# Mutating an antibody Fv against human PPT2

The target was human lysosomal thioesterase PPT2.

Target sequence: SYKPVIVVHGLFDSSYSFRHLLEYINETHPGTVVTVLDLFDGRESLRPLWEQVQGFREAVVPIMAKAPQGVHLICYSQGGLVCRALLSVMDDHNVDSFISLSSPQMGQYGDTDYLKWLFPTSMRSNLYRICYSPWGQEFSICNYWHDPHHDDLYLNASSFLALINGERDHPNATVWRKNFLRVGHLVLIGGPDDGVITPWQSSFFGFYDANETVLEMEEQLVYLRDSFGLKTLLARGAIVRCPMAGISHTAWHSNRTLYETCIEPWLS

Starting Fv, numbered sequentially along each chain: VH: QVQLVQSGAEVKKPGSSVKVSCKASGGTFSNYAISWVRQAPGQGLEYLGYIIPEYGTANYNEKFKGRVTITADKSTSTAYMELSSLRSEDTAVYYCARGSKWYDSTPYYMDVWGQGTMVTVSS VL: DVVMTQSPLSLPVTLGQPASISCRSSQSLVHSDGNTYLYWFQQRPGQSPRRLIYKVSNRDSGVPDRFSGSGSGTDFTLKISRVEAEDVGVYYCMQGTYWPPTFGQGTKLEIK

Modelled complex:
């Protein structure tokens, strides 16, 4: 039988968005128990990410307990950051495949409709003024905002991303790294036609330098220092990269070719 | 500088398949997008799809999905495009082109082109 | 798919005179990263396409400075300041912002 699958949604999202993904899993892996967590839906997805991590942790514990052989995580967009933090804070997780579906793993530096809705006069060049304040850090979007032109502010103000990446000292960093390294596979999915994640390479732990040139995962300081285990996972052969062009941000969980190529092989 | 050399011209009957090769030399291959574009006689250019050989990930223009398969062999630095269920409308010159590295910008830069392969479909 | 419309489709030009080719897209080509992925290709008779211009206005290596690209949003232009005999061929614009990449119909440049 197949390991259970837990699905974690993204910003302004809900469990209904994953109905096509559920169909694909049922077709290729019949009998798989799939749970799409229905927490922090819609506007609740704007709550601080640490609050969301705590809530999702409480939801996954009984599922993992019923499956001692392990579970898989499929985590979409903002949900991929929730899941990565979850794997760091849980010393007893039993996740085999962590499938990160177009998630802003190294942060976001792009204008979006929801940012304009939330902060109408903002642009990516000035959003650091809002996001790198205590008030701004109460919004999930700001928890992973990463302005490459104000890195000092990012490093000092980020209440979430700088911590889970090991970019700022934290007493639990060593334990978080140990816990994250318990994952069997880290499957990174994204592509250039996403349209929302900026740079789209953030889904592969790439990000801008100060000149807005994208540096790959292997060029990032957090990789080179192995701050939370990326270098160790890559050396172990546990990181799978699955870039696919031609898929927009809202289509990652409803594209059959993407599922068959990038997701299906990891749902053992 | 990289060069792309394609296989020779082919004459095919309707309903059959053709497989065109594209061999890279003088540069890196595996972490670039390799695109396929065709041009019917006297007509414009039409994008078929791409592959990133390092990861084996490919995607296709919806117009050709189900009939086109793009693959690559990293050991020989060669990409392949196979078109099945050929029709007379598939008569065209087929080009391969190297795009940007998968992690730079979009993979569609197509800065280096192969010489083209004429495929004629006639009964 | 994004539709790319070129004008004119046929462009007879006297040697030494300027030429201008227009390309219009059915929607804005500005990517979420702020770049505009608009390209120009030249195809001389009997040859493969050759990229001239990438990202609206950047000339490729080896492309003469008489070629220039400009434009924004949905409207783009390729200019040749003084047409030479070697410029004969078909010119295509292409967008790479949205999947799939799409080309204009082509503009055939001929010497009068």
């Amino acid at each position: 039988s197949y390991k259970p699958v837990i699905v974690v949604h993204g910003l302004f999202d809900s469990s209904y968005s994953f109905r096509h993904l559920l169909e694909y899993i049922n077709e290729t892996h019949p009998g798989t128990v799939v749970t799409v967590l229905d927490l922090f839906d819609g506007r609740e997805s704007l709550r601080p990410l640490w609050e969301q991590v705590q809530g999702f942790r409480e939801a996954v514990v009984p599922i993992m307990a019923k499956a001692p052989q392990g579970v898989h995580l499929i985590c979409y967009s903002q949900g991929g950051l929730v899941c990565r933090a979850l794997l760091s804070v849980m010393d007893d997780h039993n996740v085999d495949s962590f499938i990160s579906l177009s998630s802003p793993q190294m942060g976001q530096y792009g204008d979006t409709d929801y940012l304009k809705w939330l902060f109408p006069t903002s642009m990516r060049s000035n959003l650091y003024r809002i996001c790198y304040s205590p008030w701004g850090q109460e919004f999930s979007i700001c928890n992973y905002w990463h302005d490459p032109h104000h890195d000092d502010l990012y490093l000092n103000a980020s209440s979430f991303l700088a911590l889970i990446n090991g970019e700022r000292d934290h007493p639990n960093a060593t334990v978080w790294r140990k816990n994250f390294l318990r994952v069997g596979h880290l499957v990174l999915i994204g592509g250039p036609d996403d349209g929302v994640i900026t740079p789209w390479q953030s889904s592969f732990f790439g990000f801008y330098d100060a000149n807005e040139t994208v540096l790959e995962m292997e060029e990032q300081l957090v990789y080179l220092r192995d701050s939370f285990g990326l270098k160790t996972l890559l050396a172990r052969g546990a990181i799978v990269r699955c870039p696919m062009a031609g898929i927009s941000h809202t289509a990652w969980h409803s594209n059959r070719t993407l599922y068959e190529t990038c997701i299906e092989p990891w749902l053992s | 500088q990289v060069q792309l050399v394609q296989s020779g011209a082919e004459v095919k009957k309707p309903g059959s398949s053709v497989k065109v090769s594209c061999k890279a030399s003088g540069g890196t291959f595996s972490n670039y997008a390799i695109s396929w574009v065709r041009q019917a006689p006297g007509q414009g250019l039409e994008y078929l799809g791409y592959i990133i050989p390092e990861y084996g990930t490919a995607n296709y223009n919806e117009k050709f999905k189900g009939r086109v398969t793009i693959t690559a062999d990293k050991s020989t630095s060669t990409a392949y495009m196979e078109l099945s269920s050929l029709r007379s409308e598939d008569t065209a010159v087929y080009y391969c082109a190297r795009g940007s590295k998968w992690y730079d910008s979009t993979p569609y830069y197509m800065d280096v082109w192969g010489q083209g392969t004429m495929v004629t479909v006639s009964s | 798919d994004v539709v790319m419309t070129q004008s004119p489709l046929s462009l007879p030009v006297t040697l030494g005179q300027p030429a201008s080719i227009s390309c219009r897209s059915s929607q804005s080509l500005v990517h979420s990263d702020g770049n505009t992925y608009l390209y120009w290709f030249q195809q001389r008779p009997g040859q493969s396409p050759r990229r001239l211009i990438y990202k609206v206005s950047n000339r490729d290596s080896g492309v003469p400075d008489r070629f220039s690209g400009s434009g924004s949003g949905t409207d783009f232009t390729l200019k040749i300041s003084r047409v030479e005999a070697e410029d004969v061929g078909v010119y295509y614009c292409m967008q790479g912002t949205y999947w799939p990449p799409t080309f204009g119909q082509g503009t055939k440049l001929e010497i009068k």

Every structure and every effect on binding described here came from computational prediction, not from measurement.

## Step 1: VH A33Y

With VH A33Y, the Fv was predicted to bind PPT2 far more strongly. The CDR-H1 alanine had made no lasting contact, whereas the tyrosine reached target Ala245 and packed against it, although VL Trp99 lost its own contact there. The ring probably covered a small nonpolar patch that a methyl group could not reach. This variant became the parent sequence.

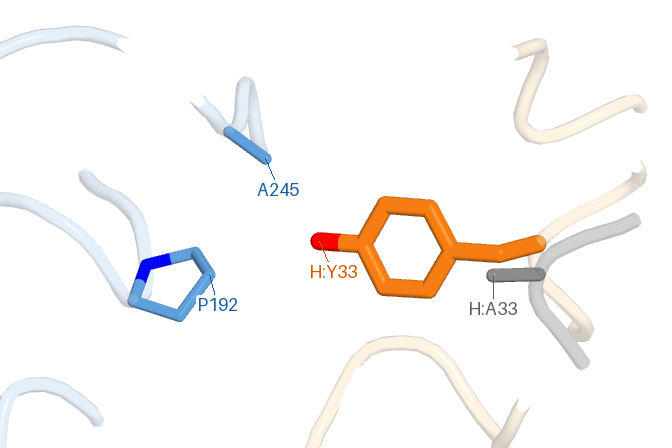
VH A33Y, with the old side chain in gray, the new one in orange, and target Pro192 and Ala245 in blue. Dashes in these pictures mark polar contacts in a single prediction; the text goes by what most predictions agree on, which may be fewer bonds.

## Step 2: VH N59Y + S105P

Predicted binding under VH N59Y + S105P was severely impaired. VH Asn59 had hydrogen-bonded to the backbone of target Ala245, and VH Ser105 had grazed target Trp200, Gln201 and Val214. The mutant could not be placed reliably, so its contacts were unknown. A bulky ring or a proline-constrained CDR-H3 could each have spoiled the fit, and neither was kept.

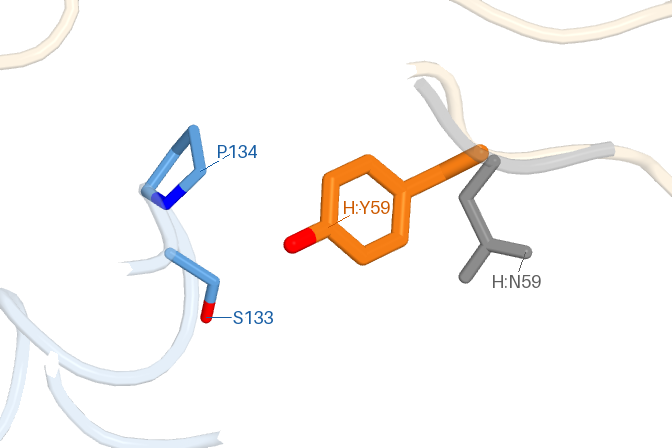
VH N59Y near target Ser133 and Pro134, with the old binder laid onto the new pose.

## Step 3: VH Y33A + Y103F + T106L

In the VH Y33A + Y103F + T106L variant, modelled binding was far weaker than in the parent sequence. VH Phe103 kept the backbone hydrogen bond to target Gln201 and extended its packing from Glu216 to Gln201, Val214 and Leu215. VH Leu106 reached target Pro192, where threonine had made no steady contact. VH Ala33, however, gave up target Ala245. That reversal of step 1 probably contributed to the decline despite the added packing, and the set was discarded.

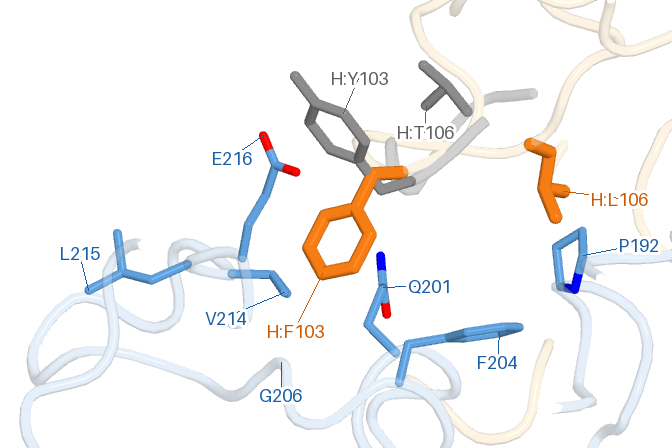
VH Y103F and T106L with target Pro192, Gln201, Val214, Leu215 and Glu216.

## Step 4: VH Y33A + N59S + Y103F

Following VH Y33A + N59S + Y103F, the complex was predicted to be less stable. VH Ser59 preserved the asparagine's hydrogen bond to target Ala245 and also packed there, while VH Phe103 repeated its broader contacts. But the ring at VH position 33 was gone again, and VH Tyr50 lost its hydrogen bond to the Ala245 backbone. A looser hold on this target loop seemed the likely cause. The parent sequence stood.

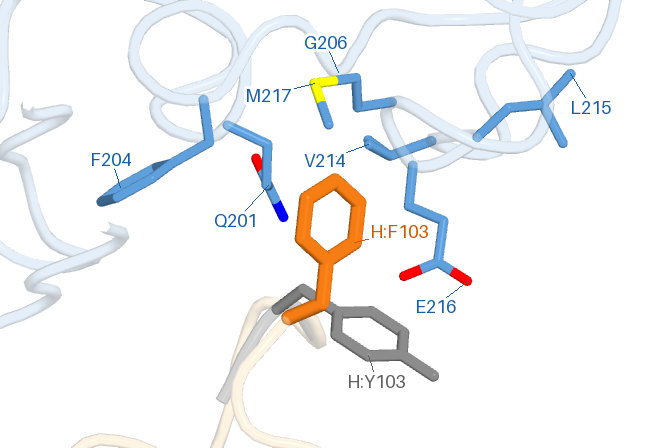
VH Y103F among target Gln201, Phe204, Val214, Leu215 and Glu216.

## Step 5: VH Y103F + VL H31R + VL Y98H

When introduced together, VH Y103F + VL H31R + VL Y98H improved predicted binding. VL Arg31 retained the histidine's hydrogen bond to the backbone of target Pro192 and added a salt bridge to Asp193, a natural pairing for a long, cationic side chain. Its neighbours also engaged: VL Ser32 hydrogen-bonded to target Asp111 and Thr198, and the VL Asp33 backbone to target Arg124.

VH Phe103 again lay along target Val214 to Glu216, while VL position 98 made no steady contact before or after. Some packing on target Cys242 and Pro192 was lost. The CDR-L1 network was an attractive explanation, but no mutation was tested alone. All three entered the parent sequence.

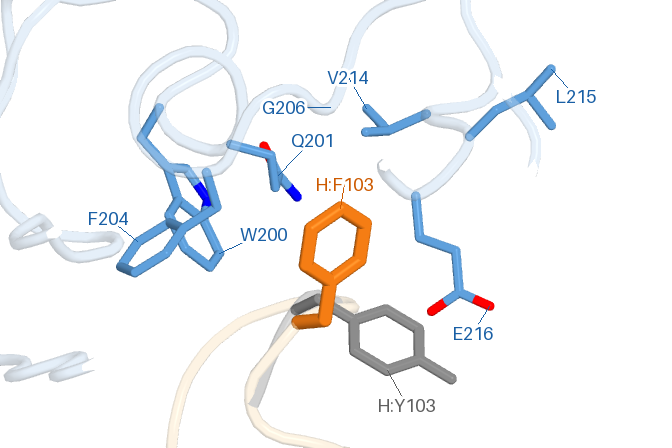
VH Y103F with target Trp200, Gln201, Val214, Leu215 and Glu216.

## Step 6: VL T97S

With VL T97S, the Fv was expected to bind about as strongly as before. Both side chains only brushed target Asp193, so the threonine's methyl group apparently mattered little. The mutation was not kept.

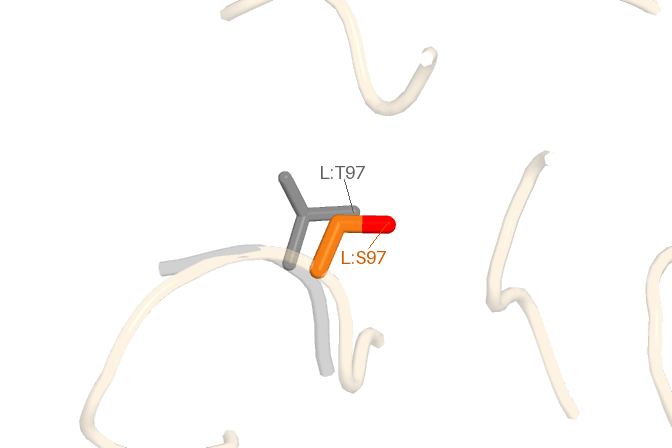
VL T97S, with no target residue close enough to draw.

## Step 7: VH Y109G + VL H98Y

Computed binding under VH Y109G + VL H98Y was essentially preserved. Neither tyrosine nor glycine at VH position 109 engaged PPT2, and the restored VL Tyr98 merely skimmed target Asp193. This suggested that VL His98 had contributed little in step 5. The parent sequence was unchanged.

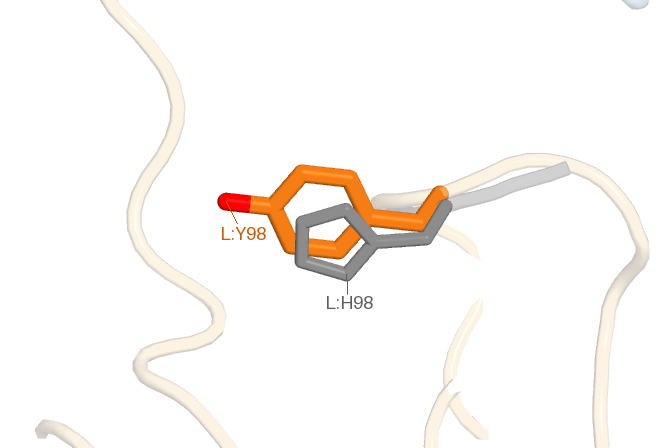
VL H98Y, with no target residue near enough to show.

## Step 8: VH Y50F

In the VH Y50F variant, predicted binding was far weaker than in the parent sequence. The ring still rested on target Ala245, but without the hydroxyl it could not hydrogen-bond to that residue's backbone. VH Tyr33 also lost target Ala245, and VH Trp102 lost target Arg241; new packing elsewhere did not compensate. The hydroxyl probably both anchored the target loop and positioned it for neighbouring contacts. VH Tyr50 stayed.

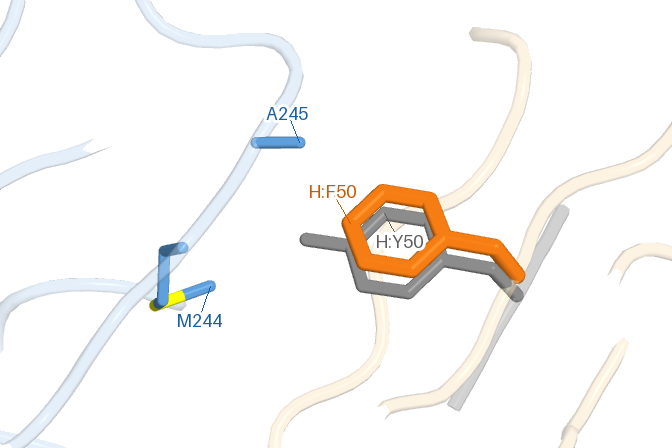
VH Y50F beside target Met244 and Ala245.

## Step 9: VH Y109A

Following VH Y109A, the modelled complex was about equally stable. Neither residue made a persistent target contact, which agreed with step 7 that this ring was dispensable at the interface. The alanine was not carried forward.

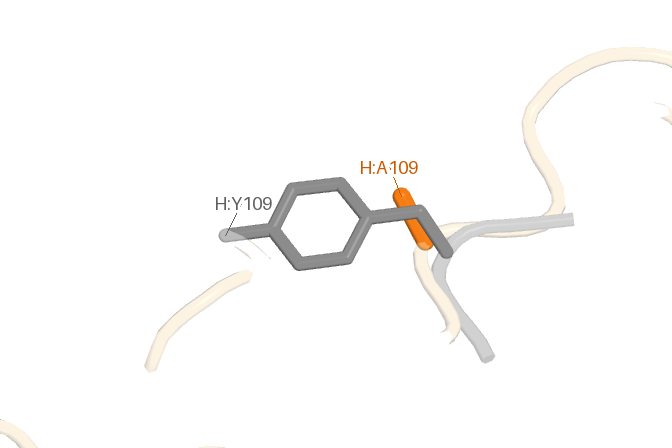
VH Y109A, with no target residue within drawing range.

## Step 10: VH G99T

Introducing VH G99T slightly improved predicted binding. Neither glycine nor threonine held on to PPT2, and the only gain, VL Ser32 packing against target Thr198, had also appeared in neutral steps and in step 8. The contacts therefore did not explain the result, though threonine may have restrained the base of CDR-H3. It joined the parent sequence.

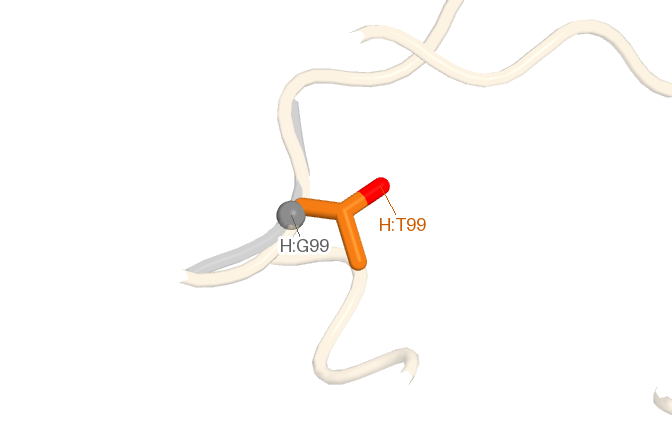
VH G99T, with no target residue close enough to draw.

## Step 11: VH M110F + V112I

With VH M110F + V112I, the Fv was predicted to bind about as strongly as the parent sequence. Both were hydrophobic exchanges at CDR-H3 positions without steady target contact. VH Thr57 lost its packing on target Met244 at no evident cost, and the pair was not retained.

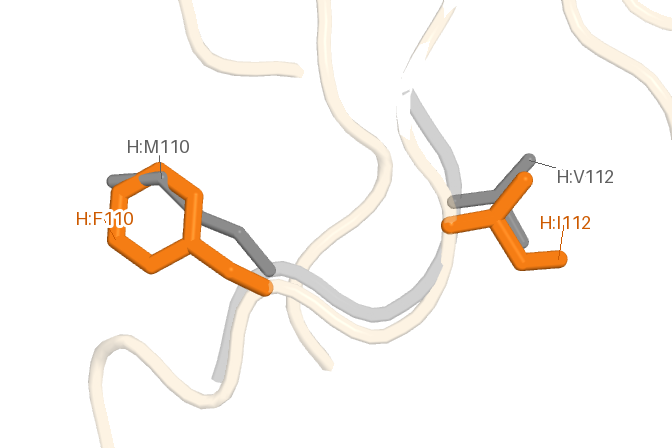
VH M110F and V112I, with no target residue near enough to show.

## Step 12: VH T99G + VL D33S + VL H98Y

Predicted binding under VH T99G + VL D33S + VL H98Y was impaired. VL Ser33 kept the backbone hydrogen bond to target Arg124 but lacked the aspartate's charge, which may have complemented that arginine. VL Ser32 shifted its packing from target Thr198 to Gly110. VH position 99 remained out of contact, and VL Tyr98 only grazed target Asp193. The loss could not be assigned to one mutation, and none was kept.

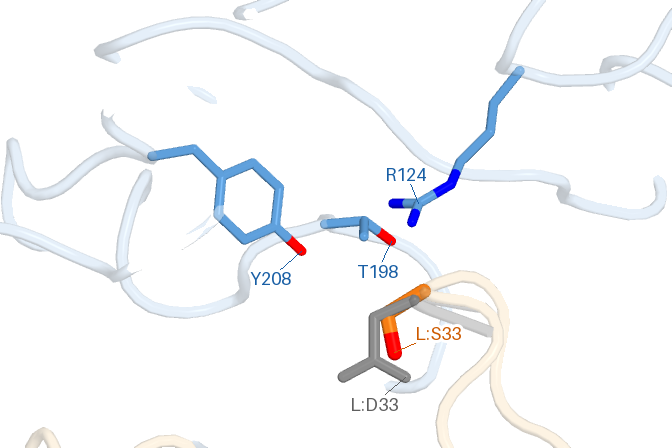
VL D33S with target Arg124, Thr198 and Tyr208.

## Step 13: VH T57V + VL S32Y + VL W99Y

In the VH T57V + VL S32Y + VL W99Y variant, computed binding was weaker, and the Fv adopted a different pose. Previously, VH Thr57 had hydrogen-bonded to the target Pro243 backbone, VL Ser32 had held target Asp111 and Thr198, and VL Trp99 had covered target Asp193 and Gly246.

Now VH Val57 met target Trp50, VL Tyr32 met target Arg43, Leu46 and Phe139, and VL Tyr99 met target Pro134, Trp135 and Glu138. Valine lacks threonine's hydroxyl, and altering several anchors together probably undermined the original site. The parent sequence stood.

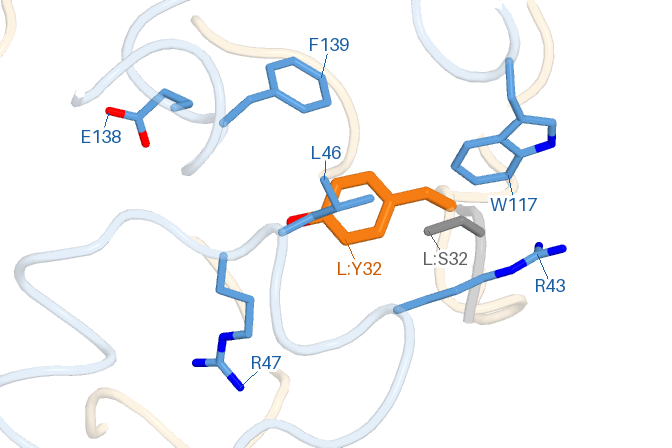
VL S32Y near target Arg43, Leu46 and Phe139, with the old binder laid onto the new pose.

## Step 14: VH T99G + VL H98Q

Following VH T99G + VL H98Q, predicted stability was about the same. Neither position engaged PPT2 before or after, consistent with any benefit of VH Thr99 being small. Neither mutation was adopted.

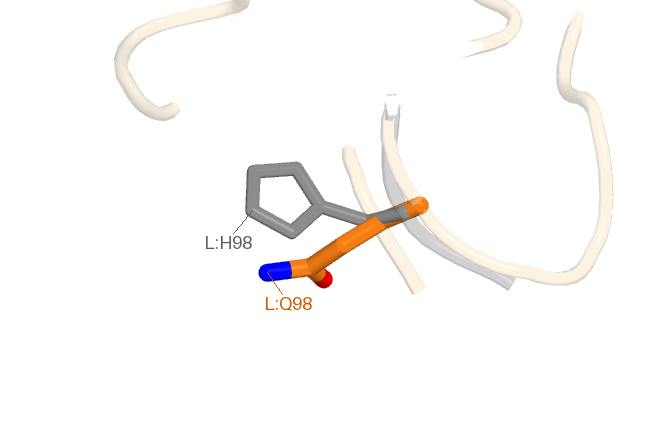
VL H98Q, with no target residue within drawing range.

## Step 15: VH T99G + VL S32Y + VL H98R

When introduced together, VH T99G + VL S32Y + VL H98R had little effect on predicted binding. VL Tyr32 traded the serine's hydrogen bonds for packing on target Gly195 and Val196, while the other mutated positions stayed out of contact. VL Asp33 lost target Arg124 and VL Trp99 lost target Asp193, but VH gained packing on target Cys242 and Ala245, so the changes may have cancelled. VL S32Y thus did not necessarily force the altered pose of step 13. The parent sequence was retained.

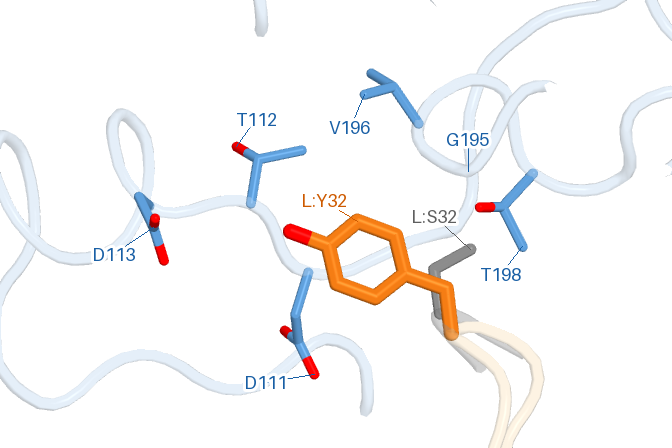
VL S32Y with target Asp111, Gly195, Val196 and Thr198.

## The resulting Fv and what PPT2 favored

The best design, from step 10, carried VH A33Y + G99T + Y103F and VL H31R + Y98H. It was predicted to bind far better than the starting Fv, with a confidently modelled interface.

Final sequence: VH: QVQLVQSGAEVKKPGSSVKVSCKASGGTFSNYYISWVRQAPGQGLEYLGYIIPEYGTANYNEKFKGRVTITADKSTSTAYMELSSLRSEDTAVYYCARTSKWFDSTPYYMDVWGQGTMVTVSS VL: DVVMTQSPLSLPVTLGQPASISCRSSQSLVRSDGNTYLYWFQQRPGQSPRRLIYKVSNRDSGVPDRFSGSGSGTDFTLKISRVEAEDVGVYYCMQGTHWPPTFGQGTKLEIK

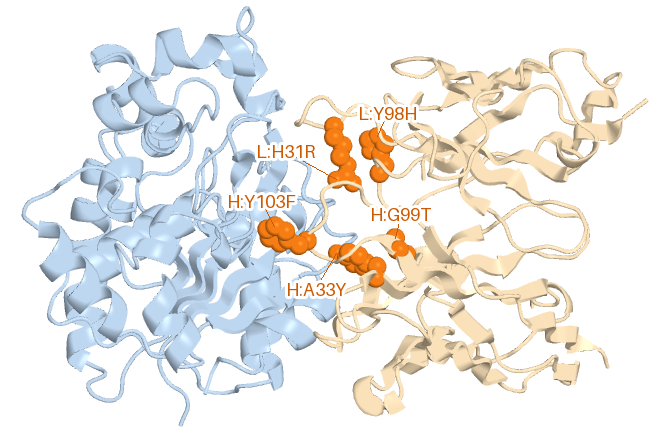
The final complex, with PPT2 in pale blue, the Fv in pale orange and side chains that differ from the start as orange spheres.

Above all, the predictions favored a close grip on target Pro243 to Ala245. The clearest evidence was for a tyrosine ring at VH position 33 and the hydroxyl of VH Tyr50, alongside hydrogen bonds from VH Thr57 and VH Asn59 to the target backbone. Aromatic residues covered the adjoining surface, with VH Trp102 on target Trp200 and Phe204, and VH Phe103 along target Val214 to Glu216.

Around target Asp193, the favored design offered a positive charge from VL Arg31, a hydrogen bond from VH Tyr108 and packing from VL Trp99. VL Ser32 and VL Asp33 extended the polar network, although the support for these residues came from contacts and combined mutations. VH positions 109, 110 and 112 and VL positions 97 and 98 tolerated the changes tried.

The predictions argued against shrinking VH Tyr33, removing the VH Tyr50 hydroxyl, pairing VH N59Y with VH S105P, or replacing several anchors at once. Extra packing elsewhere did not make up for a weakened hold on target Ala245.